The binder covers a mixed surface on a DinB family protein from the Bacteroidota/Chlorobiota group. Part of it consists of strands and the loop joining them, and the rest of neighbouring helices and further loops.

Target sequence: MKSLFVFAACCMTILSYGQELPFREIPAPPSTYSANTVLLRSIQGLGFRYYWATEGLRDVDLAFKPSEDGRTTRETLEHIHGLCGVIANAVVSKPNTSSSSADMSFSDLRKETLLRLKEAADVLEKDATDFSTQKIIFVSDRGNSEFPMWNLFNGPLEDAVWHVGQIITFRRSSGNPYNSKASVFTGKVRD

Starting binder, a 63-residue minibinder: SDISNMTQDEVFQEQFRLSDLANASTDPAEKKAIEQEIKDIAEKADKRPGTGIYKLMYGMLVP

Folding the sequences together gives this model.
Amino acid sequence: MKSLFVFAACCMTILSYGQELPFREIPAPPSTYSANTVLLRSIQGLGFRYYWATEGLRDVDLAFKPSEDGRTTRETLEHIHGLCGVIANAVVSKPNTSSSSADMSFSDLRKETLLRLKEAADVLEKDATDFSTQKIIFVSDRGNSEFPMWNLFNGPLEDAVWHVGQIITFRRSSGNPYNSKASVFTGKVRD
Amino acid sequence: SDISNMTQDEVFQEQFRLSDLANASTDPAEKKAIEQEIKDIAEKADKRPGTGIYKLMYGMLVP
């Protein structure tokens, strides 16, 4: 593992880089318009919205439930985490299998959700997704199910955006309203 | 619904069928009962190895 030896020093550098979460701002736009770059831009926008919607959430915010039959903020974040897993897997045709986020800390849940979006973005930036041949795949002990990549857009992607919007609303009700330093249209943060 | 002999895809198709029935219902109590059945199916199926995929699907079908 020549890269690992060279990266003994770079592993320390990687640990330094790993302190910052992706999508604090929306990256520069890609130079061309294609299926890959359109989805890439949508994912970057989702990551930015998620980053700021989840910034500064407290335990009381996570426990908030809008109604007796509604999800808590924490449960909503667990669902978004799963949706972002489907997104990251679909862009490389990796099967979705069992996962549970119920025991994750909020900090780890937030980090992993953003890193899943970054993973997908990196693949799409390389123009590596073939939407005509790839599938959304679910696998269990009882079989394999495939759905067209079209369902990625109206399913996990748009559902995640919807739920991030719910988080902003829930924060008002739990007493920690979203303080918009972030401009979604420009992808920039005010200081 | 009895899902004990269903494949993974058959369980998903049952969730989709119930989702269509819930969306077509004009009775709020009936709609809620059907949505609860989709959730109950997910819980039963997720006890099998490869769990969590039916809970995720439920979440996408019932906002």
């Amino acid at each position: 593992m020549k890269s690992l030896f060279v990266f003994a020093a770079c592993c320390m550098t990687i640990l330094s880089y790993g302190q910052e979460l992706p999508f604090r701002e929306i990256p520069a736009p890609p130079s061309t318009y294609s299926a890959n770059t359109v989805l890439l831009r949508s994912i970057q926008g989702l990551g930015f919205r998620y980053y700021w919607a989840t910034e500064g959430l407290r335990d009381v915010d996570l426990a908030f439930k809008p109604s007796e039959d509604g999800r808590t903020t924490r449960e909503t974040l667990e669902h978004i985490h799963g949706l972002c897993g489907v997104i990251a897997n679909a862009v490389v045709s990796k099967p979705n299998t069992s996962s549970s986020s119920a025991d994750m800390s909020f900090s780890d849940l937030r980090k992993e959700t953003l890193l899943r979006l970054k993973e997908a973005a990196d693949v799409l930036e390389k123009d590596a997704t073939d939407f005509s041949t790839q599938k959304i795949i679910f696998v269990s002990d009882r079989g394999n199910s495939e759905f067209p990549m079209w369902n990625l857009f109206n399913g996990p992607l748009e559902d995640a955006v919807w739920h991030v919007g719910q988080i902003i609303t829930f924060r008002r009700s739990s007493g920690n309203p979203y303080n918009s330093k972030a401009s979604v249209f420009t992808g920039k943060v005010r200081d | 619904s009895d899902i004990s002999n269903m494949t993974q895809d058959e369980v998903f198709q049952e969730q989709f069928r119930l989702s269509d029935l819930a969306n077509a219902s004009t009775d709020p109590a009936e709609k809620k009962a059907i949505e609860q059945e989709i959730k109950d199916i997910a819980e039963k199926a997720d006890k099998r190895p490869g769990t969590g995929i039916y809970k995720l699907m439920y979440g996408m079908l019932v906002p």

The target's strands present Phe138, Ser145 and Phe147, and the loop between them carries Ser140 and Arg142. Its helices contribute Gly82, Leu83, Gly155 and Pro156. None of these binders has been made or assayed, so all structures and binding effects are predictions. Each design makes one edit to the incumbent, the best binder so far, beginning with the starting sequence.

## Design 1: position 57

The edit is Met57 to Tyr, and the predicted effect is strongly negative. Met57, in the binder's third helix, lies against the target's Phe147. With tyrosine there, no reliable bound arrangement emerges, so the new contacts are unknown. A flexible methionine can mould itself to an aromatic neighbour, whereas a broad, rigid ring may not fit the same space. Met57 stays.

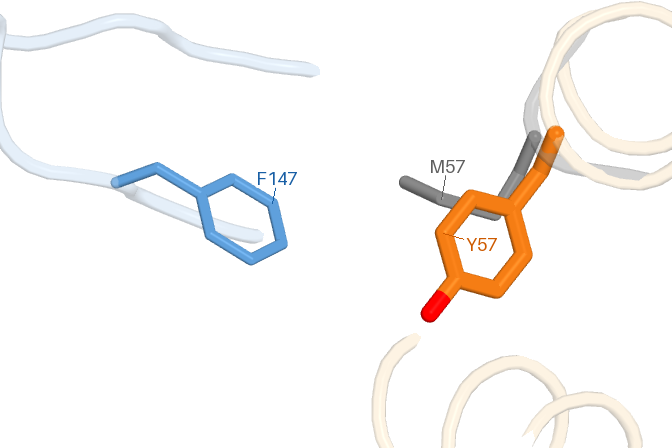
Met57 to Tyr beside the target's Phe147, with the old side chain gray, the new one orange and target residues blue. Throughout, dashed lines are the polar contacts of just the one model drawn; the text follows the consensus of the predictions, so the two can differ.

## Design 2: position 62

Changing Val62 to Tyr has a negative predicted effect. Val62 sits in the binder's closing loop and only grazes the target's Arg71, yet the tyrosine version cannot be placed on the target with confidence. So faint an original contact does not explain the setback, although the added bulk may be hard to accommodate. The incumbent keeps its valine.

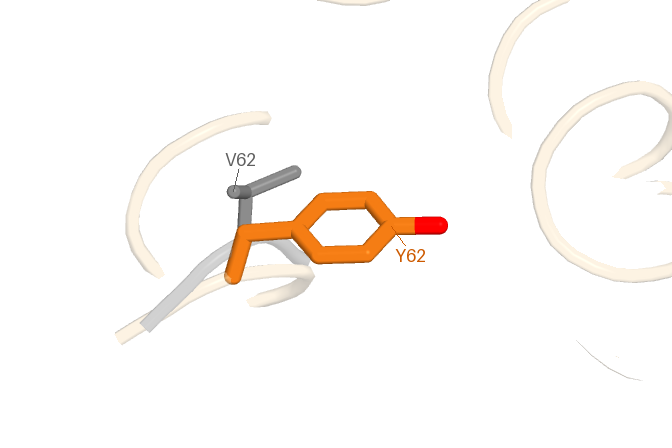
Val62 to Tyr, with no target residue near enough to be drawn.

## Design 3: position 63

For Pro63 to Asp, the predicted effect is neutral. This last residue of the binder brushes the target's Arg71 as proline, and both Arg71 and Trp162 as aspartate. An acid near an arginine could form a salt bridge, but none appears. Elsewhere, binder Thr51 gains a backbone hydrogen bond with the target's Ser98 while some packing is lost. The edit is not kept.

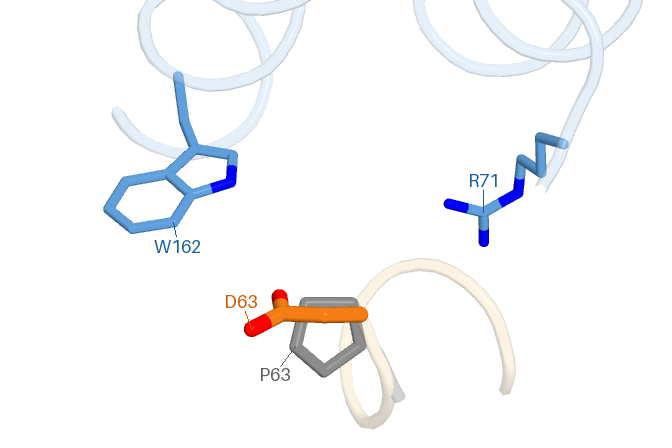
Pro63 to Asp near the target's Arg71 and Trp162.

## Design 4: position 4

Ser4 to Asn gives a positive predicted effect. In the binder's opening loop, Ser4 makes a backbone hydrogen bond with the target's Arg142, which Asn4 only skims. Binder Ile3 takes up such a bond instead, and binder Tyr54 now rests against Arg142 and hydrogen bonds to the target's Ser140. The benefit probably comes from this resettling around the target loop, since the asparagine itself touches so little. This design becomes the incumbent.

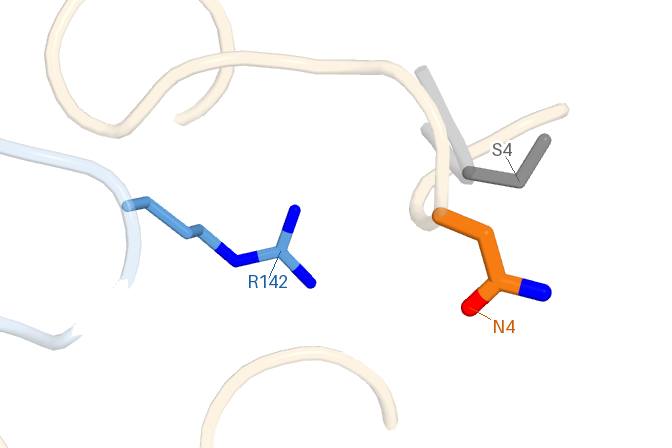
Ser4 to Asn next to the target's Arg142.

## Design 5: position 8

With Gln8 to Leu, the predicted effect is large and negative. Gln8, in the binder's first helix, nestles among the target's strand and loop residues. It hydrogen bonds to the backbone of Phe138 and Ser140 and to the side chains of Ser140 and Ser145, while its own backbone pairs with that of Arg142. Leucine yields no trustworthy complex, plausibly because its branched hydrocarbon cannot replace an amide that both donates and accepts hydrogen bonds. Gln8 is retained.

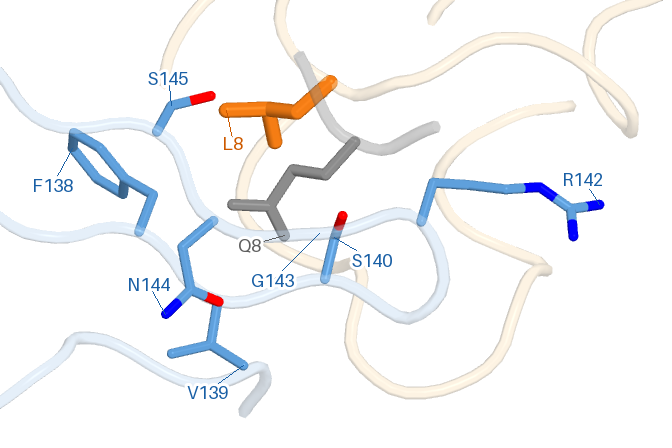
Gln8 to Leu among the target's Phe138, Ser140, Arg142 and Ser145.

## Design 6: position 59

The predicted effect of Gly59 to Pro is sharply negative. Gly59 lies in the binder's third helix, in marginal contact with the target's Arg71, His79, Asp159 and His163. The proline version has no dependable placement on the target. Proline lacks the backbone NH that a helix uses and adds a ring where there was no side chain, so either distortion or crowding could be responsible. Glycine remains.

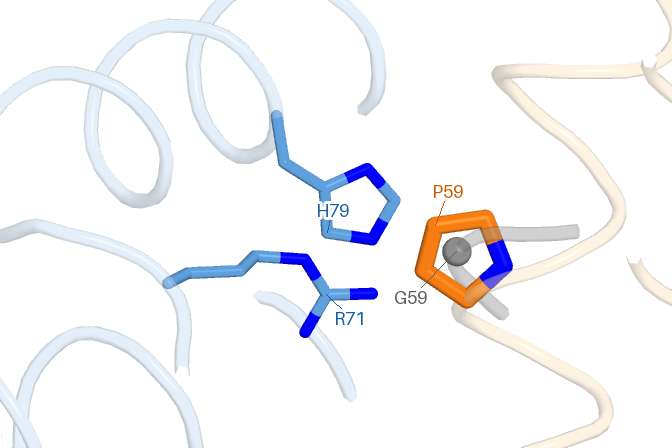
Gly59 to Pro near the target's Arg71 and His79.

## Design 7: position 16

Trimming Phe16 to Ala produces a strongly negative predicted effect. Phe16 projects from the binder's first helix onto the target's Phe147, and without its ring the bound arrangement becomes uncertain. Alanine's methyl group is presumably too short to cover that hydrophobic surface. The incumbent is unchanged.

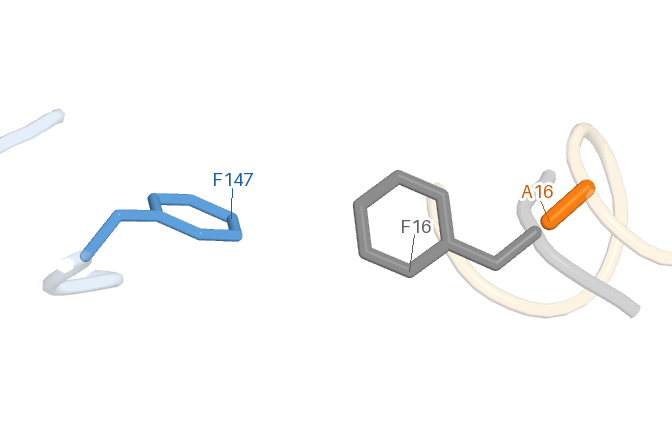
Phe16 to Ala opposite the target's Phe147.

## Design 8: position 12

Phe12 to Met is next, and its predicted effect is heavily negative. One helical turn from Phe16, the binder's Phe12 spreads across the target's Phe138, Ser145 and Phe147. Methionine gives no convincing complex. Because it too is hydrophobic, the result suggests that the flat, rigid shape of a ring matters here. Phe12 stays.

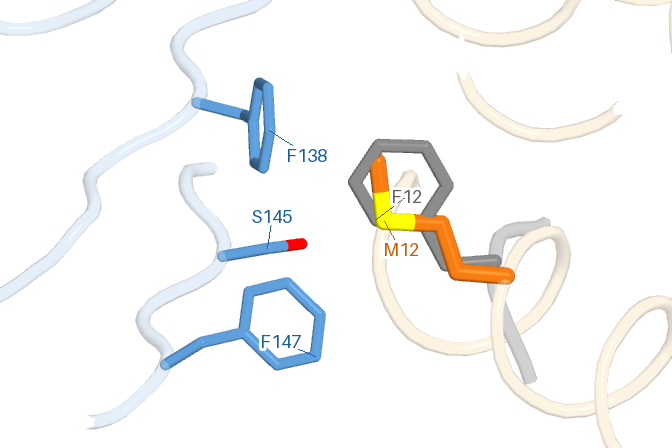
Phe12 to Met against the target's Phe138, Ser145 and Phe147.

## Design 9: position 8

Replacing Gln8 with Met has a negative predicted effect. Methionine still fits against the target's Phe138, Val139, Ser140, Asn144 and Ser145 and keeps the backbone pairing with Arg142, but glutamine's side-chain hydrogen bonds vanish. Binder Asp9 picks up a bond to Ser145, while binder Met6 and Tyr54 lose theirs to the target loop.

An unbranched chain resembles glutamine in shape, which may be why methionine fares less badly than leucine. Neither supplies the amide, and Gln8 is kept.

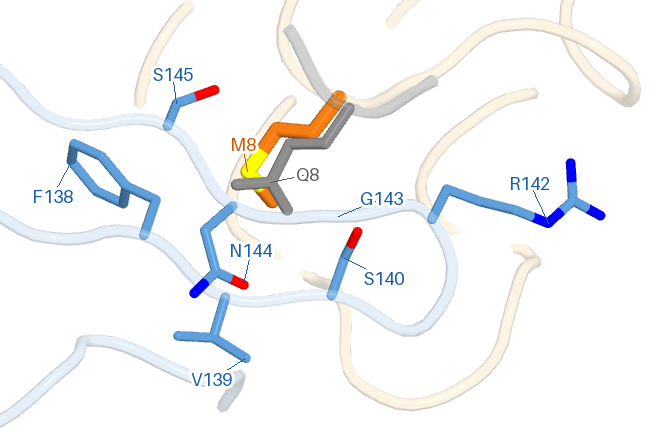
Gln8 to Met among the target's Phe138, Val139, Ser140, Asn144 and Ser145.

## Design 10: position 49

When Pro49 changes to Asp, the predicted effect is positive. In the incumbent, this proline in the binder's second helix has no lasting contact with the target. Aspartate reaches the target's Arg142, lies against it and forms a salt bridge. Binder Arg48 is also close to Arg142, so the new negative charge may ease the repulsion between them. The backbone bond to Arg142 meanwhile shifts from binder Ile3 to Asn4. The new incumbent carries Asn4 and Asp49.

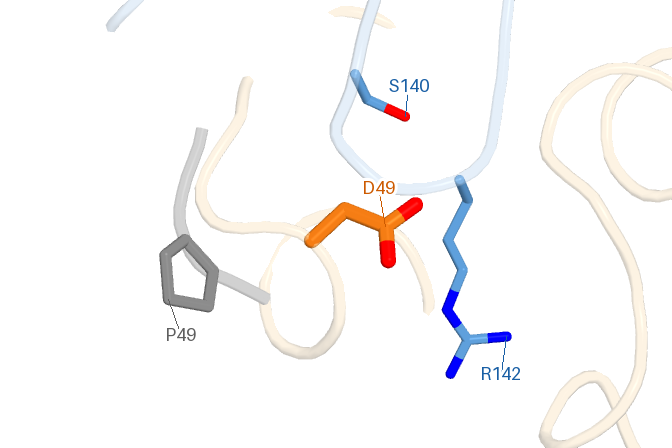
Pro49 to Asp near the target's Ser140 and Arg142, with the old binder laid onto the new pose.

## Design 11: position 56

Leu56 to Ile leaves the prediction essentially unchanged. From the binder's third helix, Leu56 sits on the target's Gly82 and Leu83. Isoleucine keeps Gly82 and exchanges Leu83 for Val86. This helical patch appears to accept either branched hydrocarbon, with one nonpolar contact standing in for another. Leucine is retained.

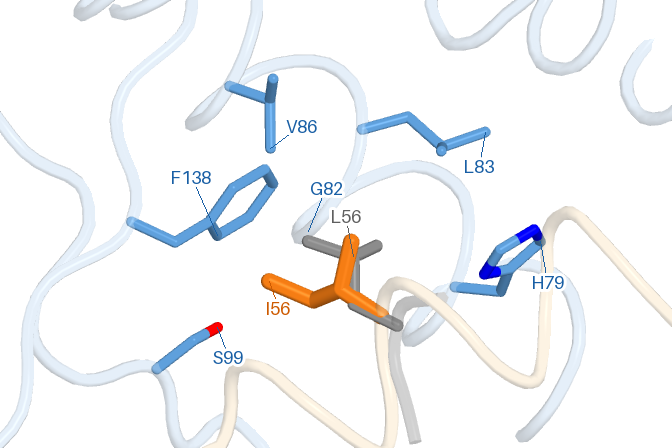
Leu56 to Ile facing the target's Gly82, Leu83 and Val86.

## Design 12: position 48

The edit Arg48 to Trp is neutral in its predicted effect. Arg48, in the binder's second helix, leans on the target's Arg142 despite their like charges. Tryptophan keeps the contact and removes that repulsion, but binder Asp49 no longer packs against Arg142. This loss may offset the relief and some small gains along the first helix. Arg48 stays.

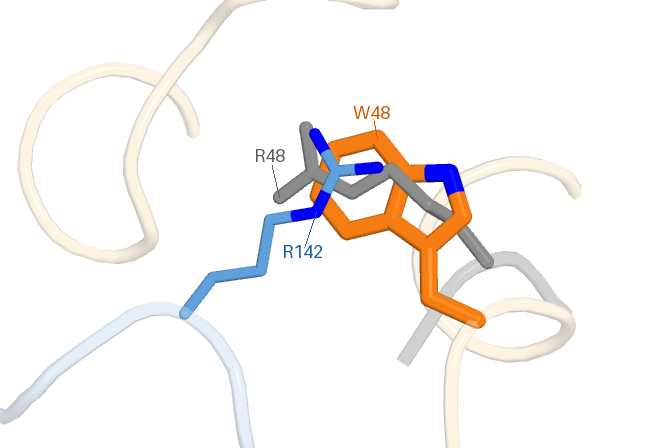
Arg48 to Trp beside the target's Arg142.

## Design 13: position 56

For Leu56 to Gln, the predicted effect is negative by a wide margin. Leucine's firm contact with the target's Gly82 and Leu83 gives way to glancing contacts with Gly82, Val86, Asn96 and Phe138. Binder Met60 also loses the target's Gly155, and Asn4 its bond to Arg142. A polar amide with no hydrogen-bond partner probably suits this nonpolar patch poorly. The edit is dropped.

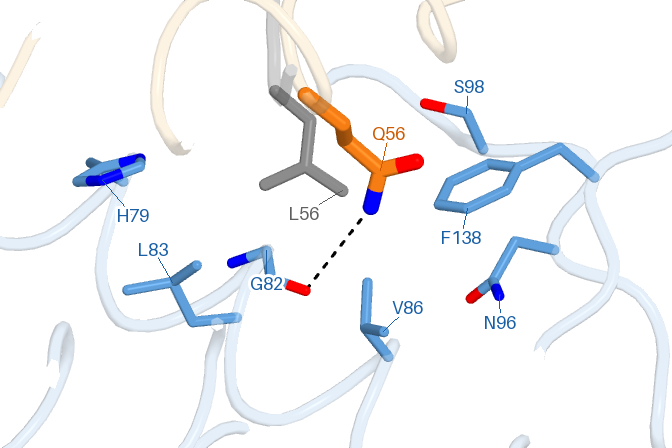
Leu56 to Gln near the target's Gly82, Leu83, Val86, Asn96 and Phe138.

## Design 14: position 12

Phe12 to Tyr has no appreciable predicted effect. In the current incumbent, Phe12 contacts the target's Phe138 and Ser145. Tyrosine keeps both and reaches Phe147, though its hydroxyl gains no hydrogen bond to the target. Set beside the methionine result, this supports a preference for an aromatic ring. The incumbent keeps phenylalanine.

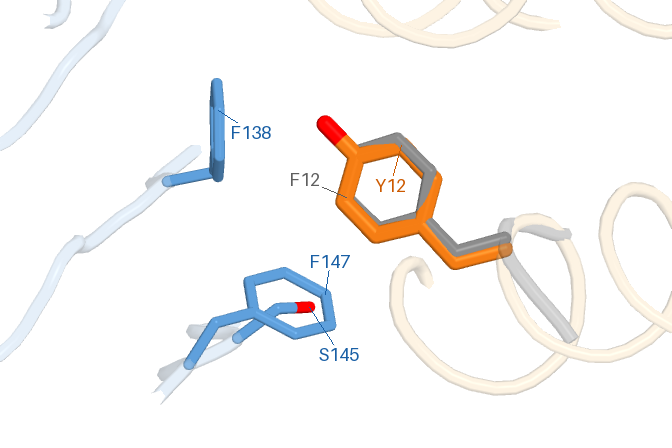
Phe12 to Tyr against the target's Phe138, Ser145 and Phe147.

## Design 15: position 53

Ile53 to His brings a positive predicted effect. Ile53, in the binder's third helix, touches the target's Thr97 and Phe138. Histidine preserves those contacts, extends to Val139 and hydrogen bonds to the backbone of the target's Asn96 and Thr97. A ring with polar nitrogens seems well matched to this border between a hydrophobic strand and a loop with available backbone groups. Binder Gln8 also adjusts, trading its bond to the backbone of the target's Ser140 for one to Gly143. His53 joins Asn4 and Asp49 in the incumbent.

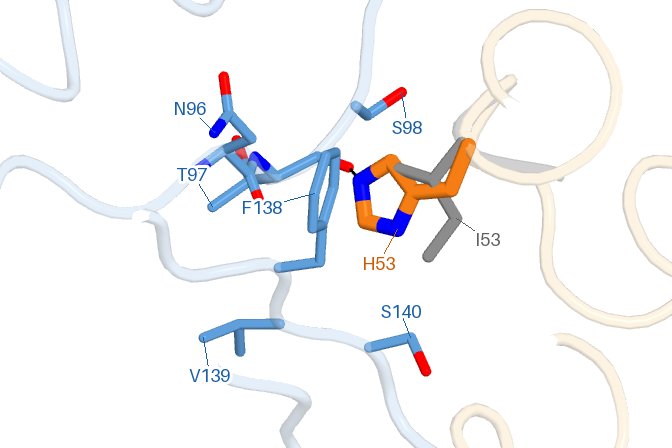
Ile53 to His among the target's Asn96, Thr97, Phe138 and Val139.

## Design 16: position 56

The predicted effect of Leu56 to Gly is negative. Leucine now covers the target's Gly82, Leu83 and Phe138, whereas glycine only just reaches His79. The nearby binder His53 also shifts its contacts. Removing the side chain likely leaves a gap and may loosen the helix. Glutamine's larger penalty, though on an earlier incumbent, hints that a misplaced polar group costs more than an empty space. Leu56 stays.

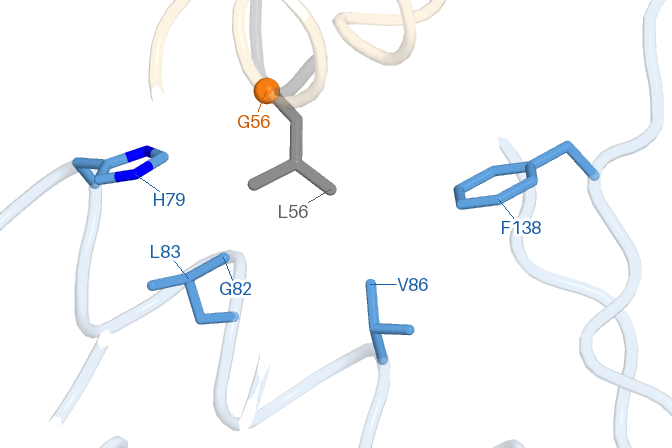
Leu56 to Gly near the target's His79, Gly82, Leu83 and Phe138.

## Design 17: position 9

With Asp9 to Asn, the predicted effect is negligible. Both residues, in the binder's first helix, make only slight contact with the target's Asn144 and Ser145. Hydrogen bonds shift elsewhere, with binder Gln8 and Thr51 losing and His53 gaining, to no net effect. The charge at this peripheral position seems to matter little, and the edit is not kept.

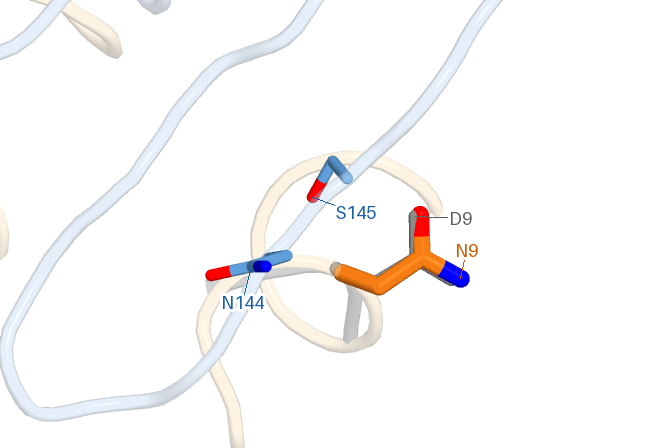
Asp9 to Asn near the target's Asn144 and Ser145.

## What the target wants

The best design combines Ser4 to Asn, Pro49 to Asp and Ile53 to His. It is predicted to be far better than the start, and its interface is modelled with confidence.

Final binder: SDINNMTQDEVFQEQFRLSDLANASTDPAEKKAIEQEIKDIAEKADKRDGTGHYKLMYGMLVP

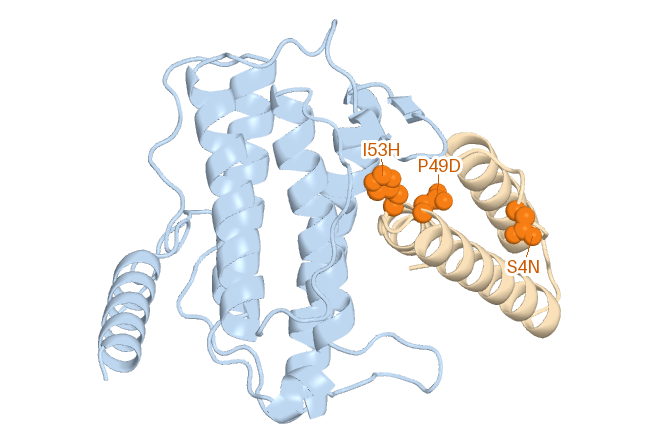
The whole final complex, with the target pale blue, the binder pale orange and the side chains that differ from the start as orange spheres.

The predictions favor a hydrophobic core with polar groups placed where they have partners. Over the target's Phe138 and Phe147, they favor an aromatic ring at binder position 12, the large Phe16 and the flexible Met57. The patch around the target's Gly82 and Leu83 prefers leucine or isoleucine at binder position 56, with Met60 packing alongside.

Among the polar contacts, the predictions favor the amide of binder Gln8 beside the target's Ser140 and Ser145, and a histidine at position 53 that bonds to the backbone of the target's Asn96 and Thr97. Around the target's Arg142 they favor Asn4, which seems to act indirectly, and the acidic Asp49, although the final model shows its packing without the earlier salt bridge.

The edits tried at binder positions 9, 48 and 63 make little predicted difference. Those to avoid, on these predictions, replace the amide at position 8 with a nonpolar chain, remove the ring at 12 or 16, put a polar side chain or none at 56, introduce proline at 59, or place a bulky tyrosine at 57 or 62.